# Fitting a minibinder to a DUF4275 protein

The site on this DUF4275 domain-containing protein from Exiguobacterium posed a mixed chemical problem. Built largely from loops, it set acidic side chains among aromatic rings and exposed backbone, so a binder had to cover nonpolar surface while still giving the polar groups partners.

Target sequence: MNPLIERLTAKGVEVTEVEDRGEEARQTWVAHFIRPEQRTRLSPYLWEDIGAETDGCLVGTAAEHAFERAGKWKAMLFFQHSNDVLELDLTQAQPLARKELIVETMDYADIYIVDPAYTWTYVIPHEADWGPYFFTKLRTKGDH

Starting binder, 63 residues: VEVFSPEQRERRKRILARRRLIYAALIPALRRAWLAAGGSPDPEEFGLFLNRFFSPLFRRIEP

Predicted complex (target, then binder):
Amino acid sequence: MNPLIERLTAKGVEVTEVEDRGEEARQTWVAHFIRPEQRTRLSPYLWEDIGAETDGCLVGTAAEHAFERAGKWKAMLFFQHSNDVLELDLTQAQPLARKELIVETMDYADIYIVDPAYTWTYVIPHEADWGPYFFTKLRTKGDH
Amino acid sequence: VEVFSPEQRERRKRILARRRLIYAALIPALRRAWLAAGGSPDPEEFGLFLNRFFSPLFRRIEP
Repeated sequence: MNPLIERLTAKGVEVTEVEDRGEEARQTWVAHFIRPEQRTRLSPYLWEDIGAETDGCLVGTAAEHAFERAGKWKAMLFFQHSNDVLELDLTQAQPLARKELIVETMDYADIYIVDPAYTWTYVIPHEADWGPYFFTKLRTKGDH
Repeated sequence: VEVFSPEQRERRKRILARRRLIYAALIPALRRAWLAAGGSPDPEEFGLFLNRFFSPLFRRIEP
């Protein structure tokens, strides 16, 4: 059993587990959030492509606060090294602290959360010195 | 601080650039050895192996 599901359910999140959609989620995430020139292609971790060059990327406590404000509807949560996807309904959930999203199992340790339209993302790498990150999708000139 | 400082941006760039070179040097060879040792061709299984291989090497930035 994915221990993250138990933690999310305890916080009032409605969780639907969807198998074998992780590759699609990872590819779609990259298309919305990582500039083509910053894609390493060989990195084992997508979050390493979130560089200091990502404009408006919030880090650490600021990222946690931004997710708390943004994550009040539906979201999708996927992983670096599992093809599981969790569809989340956050409308009646208690706030989700970073510690509740950290699990010991490496399959589920690199976490990517995104809204259904891929407009924002919240990323928790497995390495304590990196992230969490919060930022919006790549913008065209003139977006407001 | 809500965003990276200029110093943090440059430090992270240097670290990630070095990691990219390490990945380019090691991952193709690791995949060949993995398959030769009977490892699964499933990319997800190889990804889990890479995670276990690299995580201890990059687990923490030196204090």

The binder's N-terminal loop ran alongside target Val59, its first helix crossed target Glu48 and Trp130, and its second helix lay against target Tyr45 and His81. All structures and binding outcomes here came from a structure prediction model, and none was measured experimentally. Each variant was compared with its parent, the best design up to that point.

## 1. Glu2 to Ile, Arg52 to Glu

This pair was predicted to stabilize the complex and became the parent. In the N-terminal loop, Ile2 still lay against target Ala62, though the backbone hydrogen bond to target Val59 was absent. Glu52, in the second helix, only grazed target Met106. A nonpolar side chain may suit Ala62 better, but neither mutation was tested alone.

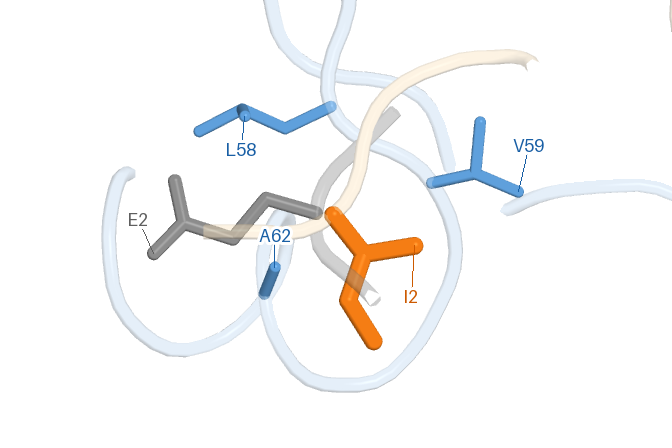
Glu2 to Ile near target Leu58, Val59 and Ala62, with the old side chain gray, the new one orange and target residues blue. Only one of the repeated predictions is pictured each time, with dashes for its possible hydrogen bonds; the text follows the consensus of the predictions, so the two can differ.

## 2. Val3 to Thr, Ser5 to Thr

Predicted stability was essentially unchanged by these loop mutations, and the parent stayed. Val3 had rested on target Gly56, whereas Thr3 brushed target Cys57 and Leu58. Position 5 had no consistent partner either way.

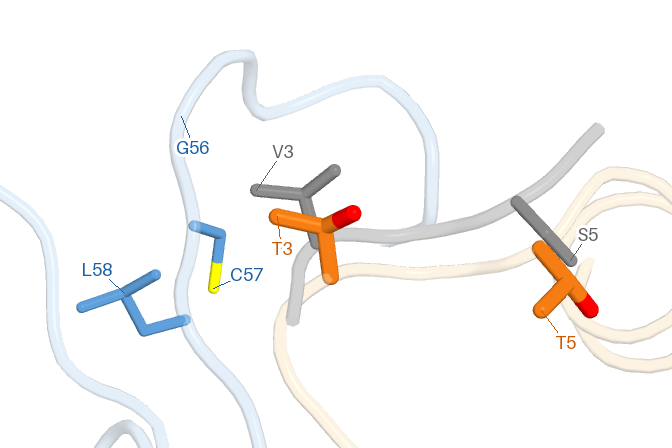
Val3 to Thr and Ser5 to Thr, with target Gly56, Cys57 and Leu58.

## 3. Ile2 to Ser, Phe4 to Leu, Tyr23 to Arg

Together these were predicted to destabilize the complex. Ser2 recovered the backbone bond to target Val59, but Leu4 lacked the phenyl ring's contacts with target Ala52, Cys57 and Tyr133. In the first helix, Arg23 replaced tyrosine's hydrogen bond to target Glu48 with a salt bridge. The loss of either ring could have been responsible.

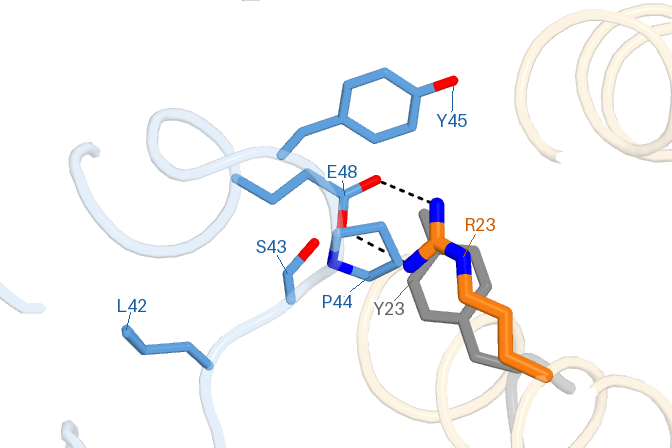
Tyr23 to Arg beside target Pro44, Tyr45 and Glu48.

## 4. Val1 to Gln, Val3 to Thr, Pro63 to Arg

These mutations near the chain ends were predicted to stabilize the complex and were carried forward. Gln1 gave up a faint contact with target Leu58, Thr3 sat on target Gly56 as valine had, and position 63 remained unengaged. The contacts did not explain the gain.

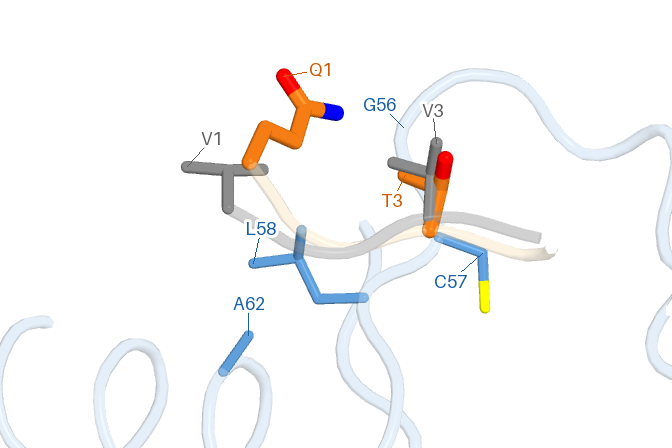
Val3 to Thr and Val1 to Gln, with target Gly56, Cys57, Leu58 and Ala62.

## 5. Phe4 to Leu, Arg12 to Glu, Arg19 to Tyr, Tyr23 to Phe

A large destabilization was predicted, and the binder could not be placed reliably. In the parent's first helix, Arg12 hydrogen-bonded to target Tyr133 and the Ile50 backbone, Arg19 paired with target Glu48 and Glu127, and Tyr23 hydrogen-bonded to that same Glu48. Removing positive charge and hydrogen-bond donors beside an acidic patch probably hurt, although the loop's Phe4 was lost too.

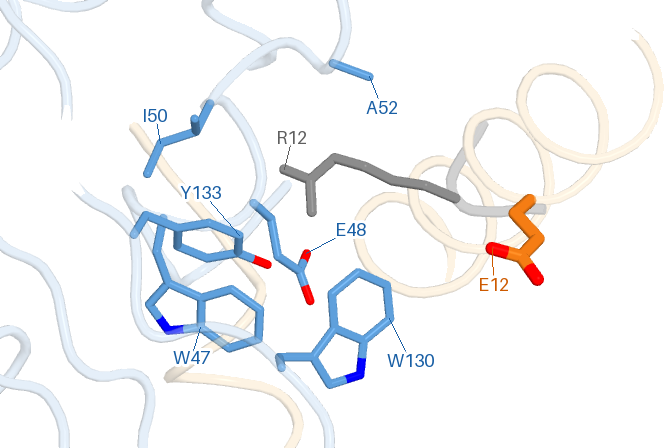
Arg12 to Glu, laid onto the parent's pose, near target Ile50, Trp130 and Tyr133.

## 6. Arg9 to Met, Asn51 to Leu

The complex was predicted to be destabilized. In the second helix, Leu51 kept asparagine's packing against target Tyr45, Met106 and His126, but not its hydrogen bonds to target Tyr45, His81 and Asp110. This suggested a pocket that needs polar partners, though Met9 also loosened the first helix's contact with target Ala52.

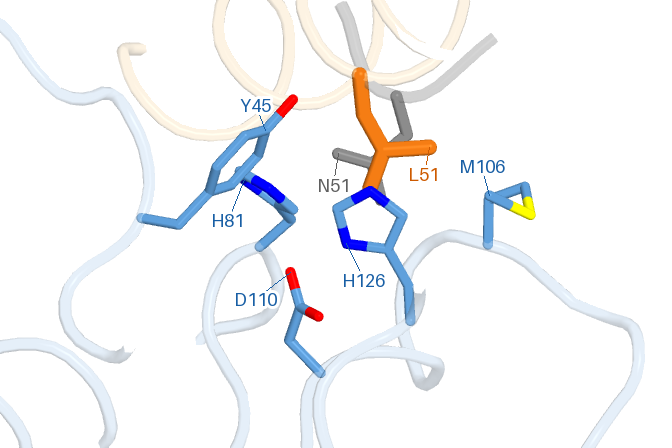
Asn51 to Leu among target Tyr45, His81, Asp110 and His126.

## 7. Gln1 to Met, Ile2 to Glu, Tyr23 to His

This combination was predicted to destabilize the complex. The loop remained engaged, with Met1 on target Leu58 and Glu2 keeping the backbone bond to target Val59 that this parent showed. His23 still met target Pro44 and Tyr45 but lost Leu42, Ser43 and Glu48. The shorter side chain probably could not reach the carboxylate.

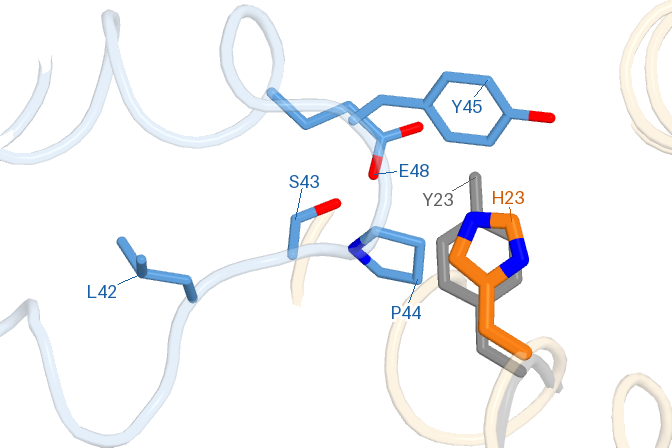
Tyr23 to His, with target Leu42, Ser43, Pro44, Tyr45 and Glu48.

## 8. Ala17 to Pro, Asp42 to Ser, Glu52 to Arg

The prediction was a stabilized complex, making this variant the parent. Neither position 17 in the first helix nor position 42 in the connecting loop held the target, before or after, and the restored Arg52 merely skimmed target Met106. Shedding negative charge might suit an acidic partner, but the contacts offered no clear reason.

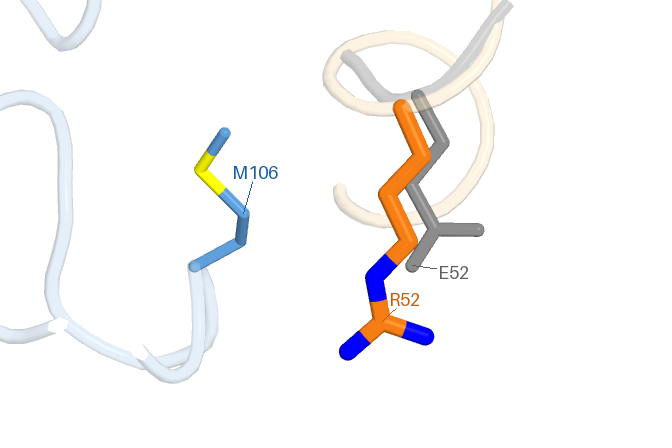
Glu52 to Arg near target Met106.

## 9. Leu21 to Arg, Ala24 to Pro, Arg31 to Tyr, Arg63 to Pro

These mutations were predicted to destabilize the complex severely, leaving no trustworthy binding geometry. Neither the three first-helix positions nor the C-terminal residue had steadily touched the target in the parent. An indirect effect on the binder's fold was possible, but could not be assigned to one mutation.

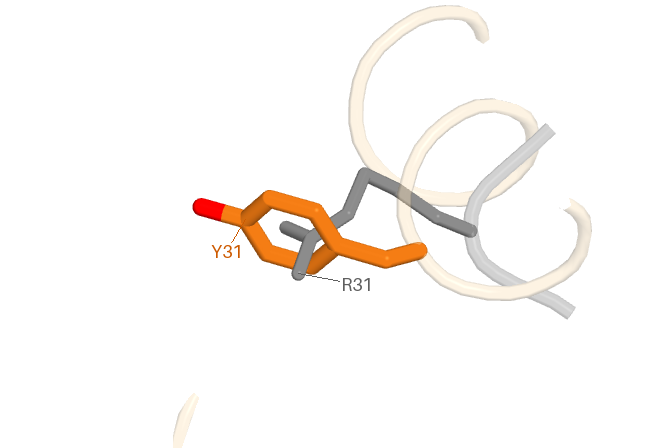
Arg31 to Tyr, laid onto the parent's pose, with no target residue close enough to draw.

## 10. Leu16 to Tyr, Leu48 to Ile, Leu50 to Val

Replacing these leucines was predicted to destabilize the complex greatly. Tyr16, in the first helix, retained contact with target Glu48 and Trp130. In the second, Val50 stayed marginal, while Ile48 lost leucine's packing against target His81, Met106 and Asp107. That was the clearest change, perhaps because isoleucine branches nearer the backbone and fills space differently.

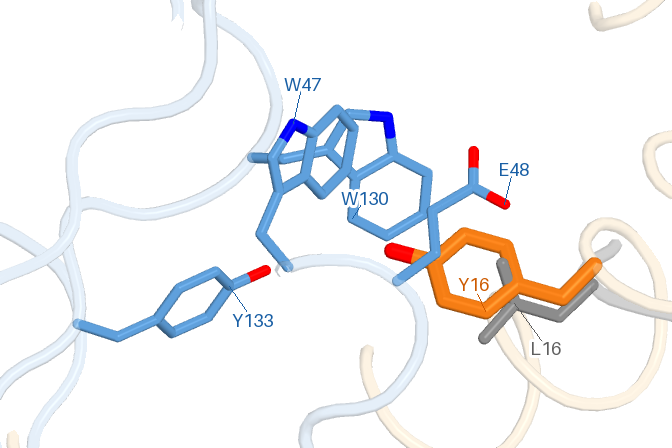
Leu16 to Tyr beside target Trp47, Glu48, Trp130 and Tyr133.

## 11. Leu16 to Arg, Arg19 to Val

Strong destabilization was predicted, with the binder's position left uncertain. Both first-helix residues had lain against target Trp130, and Arg19 had formed salt bridges with target Glu48 and Glu127. Valine cannot make those bridges, and an arginine one turn earlier apparently did not compensate.

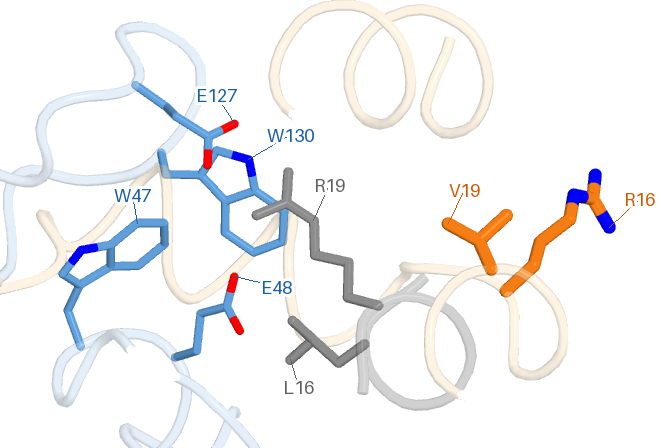
Leu16 to Arg and Arg19 to Val, laid onto the parent's pose, with target Glu48, Glu127 and Trp130.

## 12. Gln1 to Phe, Tyr23 to Ile, Leu48 to Met

This set was predicted to destabilize the complex sharply and gave no dependable pose. Isoleucine lacks both the ring that Tyr23 had laid on target Pro44 and Tyr45 and the hydroxyl available to target Glu48. The other mutations also altered contact residues, Gln1 by target Leu58 and Leu48 by target His81, so the cause remained open.

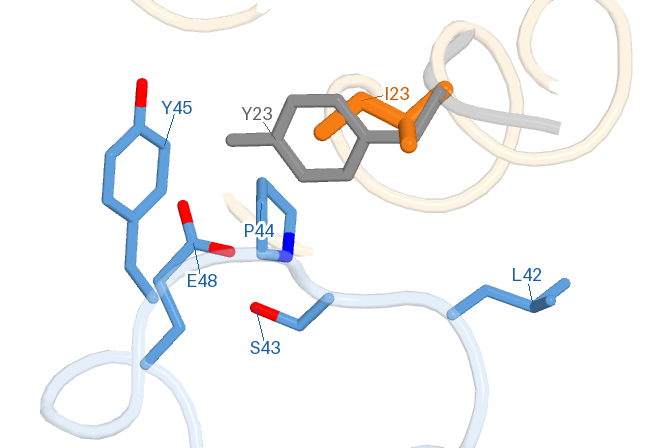
Tyr23 to Ile near target Pro44, Tyr45 and Glu48.

## 13. Ile2 to Tyr, Arg9 to Asp

The model predicted a destabilized complex. Tyr2 made only glancing contacts and lost the backbone bond to target Val59. Early in the first helix, Asp9 lost arginine's hydrogen bond to the backbone of target Ala52. Tyrosine may have fitted the loop poorly, and a carboxylate cannot replace arginine as a donor.

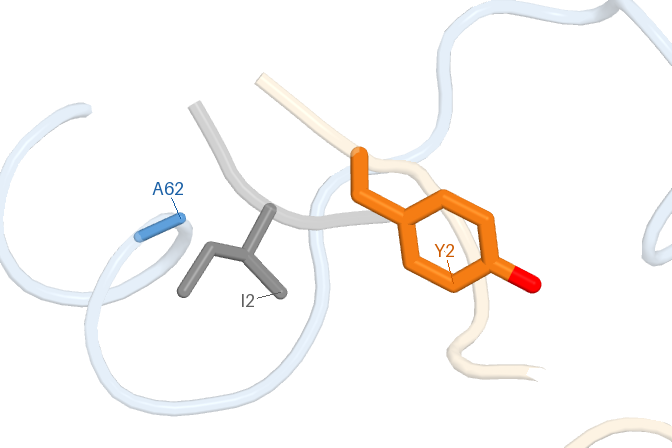
Ile2 to Tyr beside target Ala62.

## 14. Leu21 to Arg, Ala24 to Pro, Ala25 to Leu, Pro56 to Ala

These mutations were predicted to stabilize the complex, and the variant became the parent. None of these helical positions engaged the target steadily before or after, although binder Arg20 shifted from target Thr40 and Leu42 to Ser43. Removing a proline may have helped the second helix, but the contacts did not settle it. Arg21 and Pro24 had also appeared in variant 9, so its loss presumably depended on the accompanying residues.

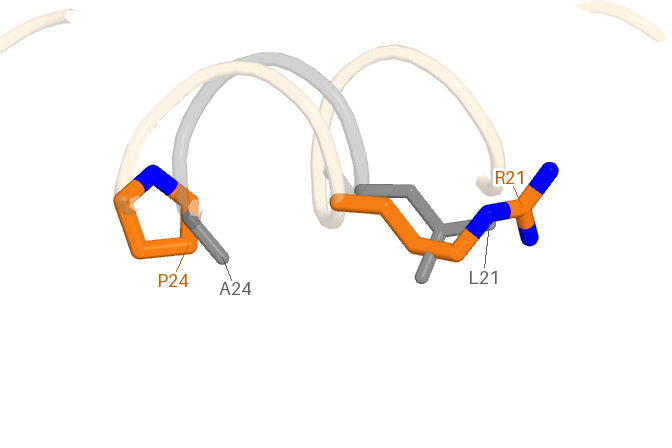
Ala24 to Pro and Leu21 to Arg, with no target residue near enough to show.

## 15. Asn51 to Met, Phe58 to Leu

This second-helix pair was predicted to destabilize the complex strongly. Met51 packed against target Tyr45, Met106 and His126, but the hydrogen bonds to target Tyr45, His81, Asp110 and the Tyr108 backbone disappeared. Leu58 lost only a faint touch on target Glu127. As in variant 6, nonpolar packing seemed a poor substitute for the amide.

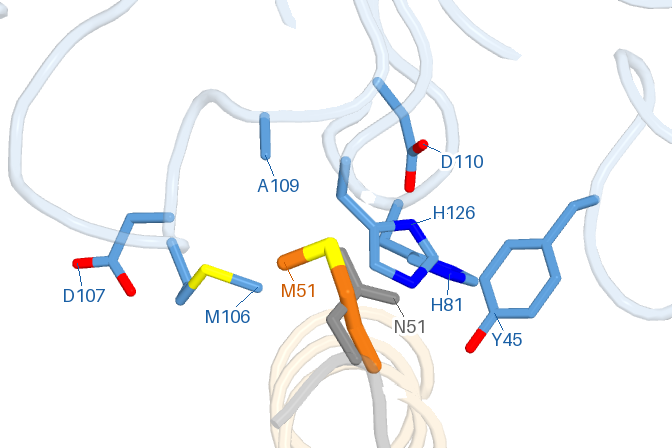
Asn51 to Met among target Tyr45, His81, Met106, Asp110 and His126.

## 16. Gln1 to Val, Tyr23 to Arg

The predicted result was a greatly destabilized complex. Arg23 stayed on target Pro44 and Tyr45 and formed salt bridges with target Glu48 and Glu127. Meanwhile Val1 left target Leu58, and binder Ile2 lost its backbone bond to target Val59. Charge pairing apparently could not offset the missing tyrosine, the loosened loop, or both.

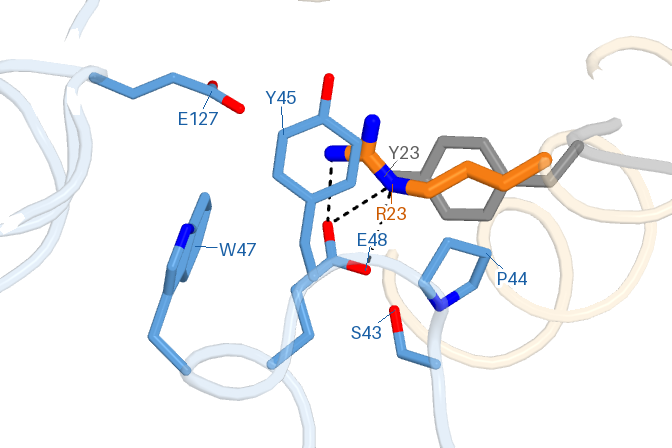
Tyr23 to Arg, with target Pro44, Tyr45, Glu48 and Glu127.

## 17. Thr3 to Ile, Ile27 to Tyr, Pro43 to Leu

In the prediction, these destabilized the complex by a wide margin. Ile3 held target Cys57 more loosely, and Tyr27 lost the first-helix contact that isoleucine had made with target Pro44. Leu43, at the start of the second helix, grazed target His81 as proline had. Backbone hydrogen bonds from binder Ile2 to target Val59 and binder Gly47 to target His81 also vanished, suggesting a broader change in seating.

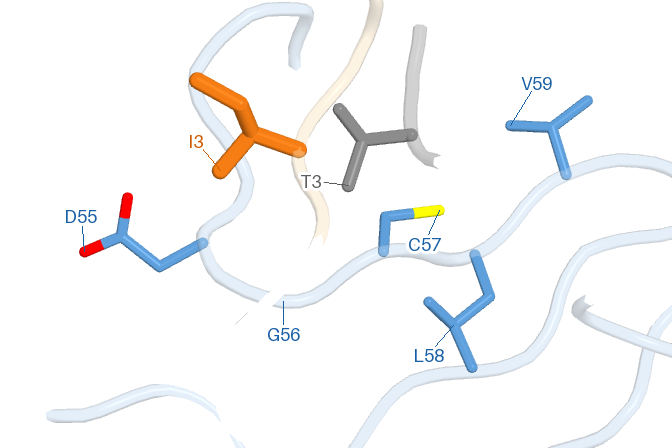
Thr3 to Ile alongside target Gly56, Cys57, Leu58 and Val59.

## 18. Ile2 to Glu, Tyr23 to His, Arg63 to Pro

The complex was predicted to be heavily destabilized, and no reliable arrangement emerged. Glu2 and His23 had occurred together in variant 7, where histidine failed to bond to target Glu48. The same defect may have applied here, but the larger loss could have reflected Pro63 or other differences between the two variants.

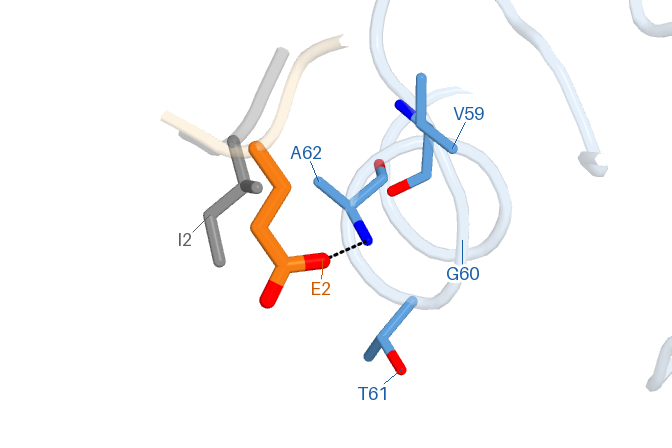
Ile2 to Glu near target Val59, Gly60, Thr61 and Ala62.

## 19. Thr3 to Ile, Tyr23 to Asn

This pair was predicted to destabilize the complex severely, leaving the pose unresolved. Asparagine can form hydrogen bonds but was probably too short to cover target Pro44 and Tyr45 while reaching Glu48. Replacing Thr3, which had rested on target Cys57, may have contributed.

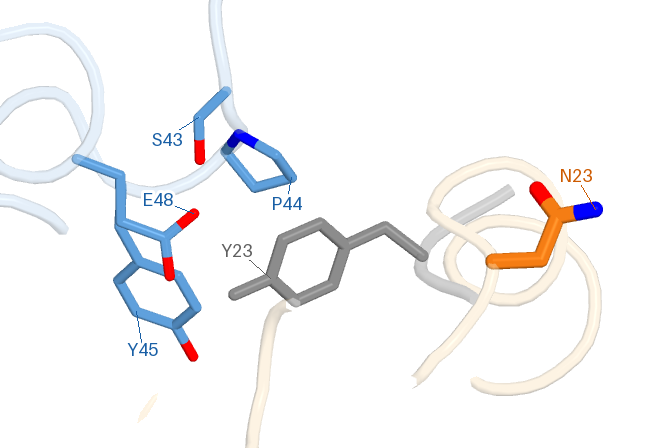
Tyr23 to Asn, laid onto the parent's pose, with target Ser43, Pro44, Tyr45 and Glu48.

## What the predictions favored

Variant 14 was the best design, with a confidently modelled interface and a complex predicted to be far more stable than the starting one. It accumulated the mutations of variants 1, 4, 8 and 14, with position 52 returning to arginine.

Final binder: QITFSPEQRERRKRILPRRRRIYPLLIPALRRAWLAAGGSPSPEEFGLFLNRFFSALFRRIER

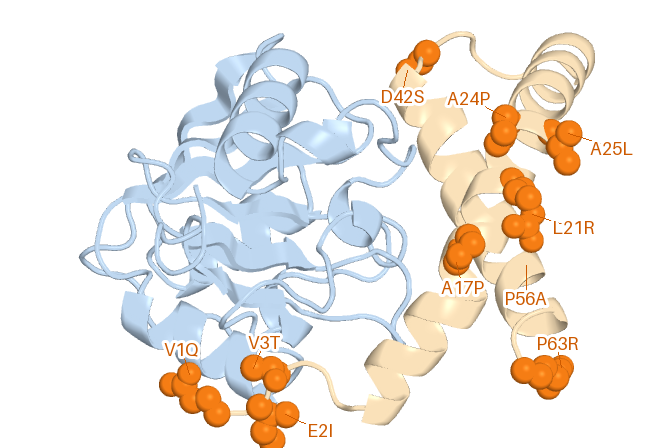
The final complex, with the target pale blue, the binder pale orange and side chains that differ from the start as orange spheres.

The predicted gains came from mutations at the rim of the interface or away from it, while the central residues were retained. Because mutations always came in groups, the preference at any single position remained an inference.

In the N-terminal loop, the predictions favored Ile2 against target Ala62, with its backbone bonded to target Val59, and an aromatic Phe4 among target Ala52, Cys57, Val59 and Tyr133. Along the first helix they favored long, positively charged donors: Arg12 to the target Ile50 backbone, Arg19 to target Glu48 and Glu127, and Arg20, never varied, to target Asp49. Nonpolar Leu16 and Ile27 covered target Trp130 and Pro44, respectively. Tyr23 combined ring packing with a hydrogen bond to target Glu48, and every variant that replaced it fared worse.

In the second helix, the favored arrangement put the Gly47 backbone against target His81, Leu48 on target Tyr108, and the small amide of Asn51 among target Tyr45, His81 and Asp110. The predictions argued against making position 51 hydrophobic, stripping the first helix of its interface arginines, or trading Tyr23 even for a residue that formed salt bridges. Above all, they favored side chains that packed against this surface and satisfied its polar groups at the same time.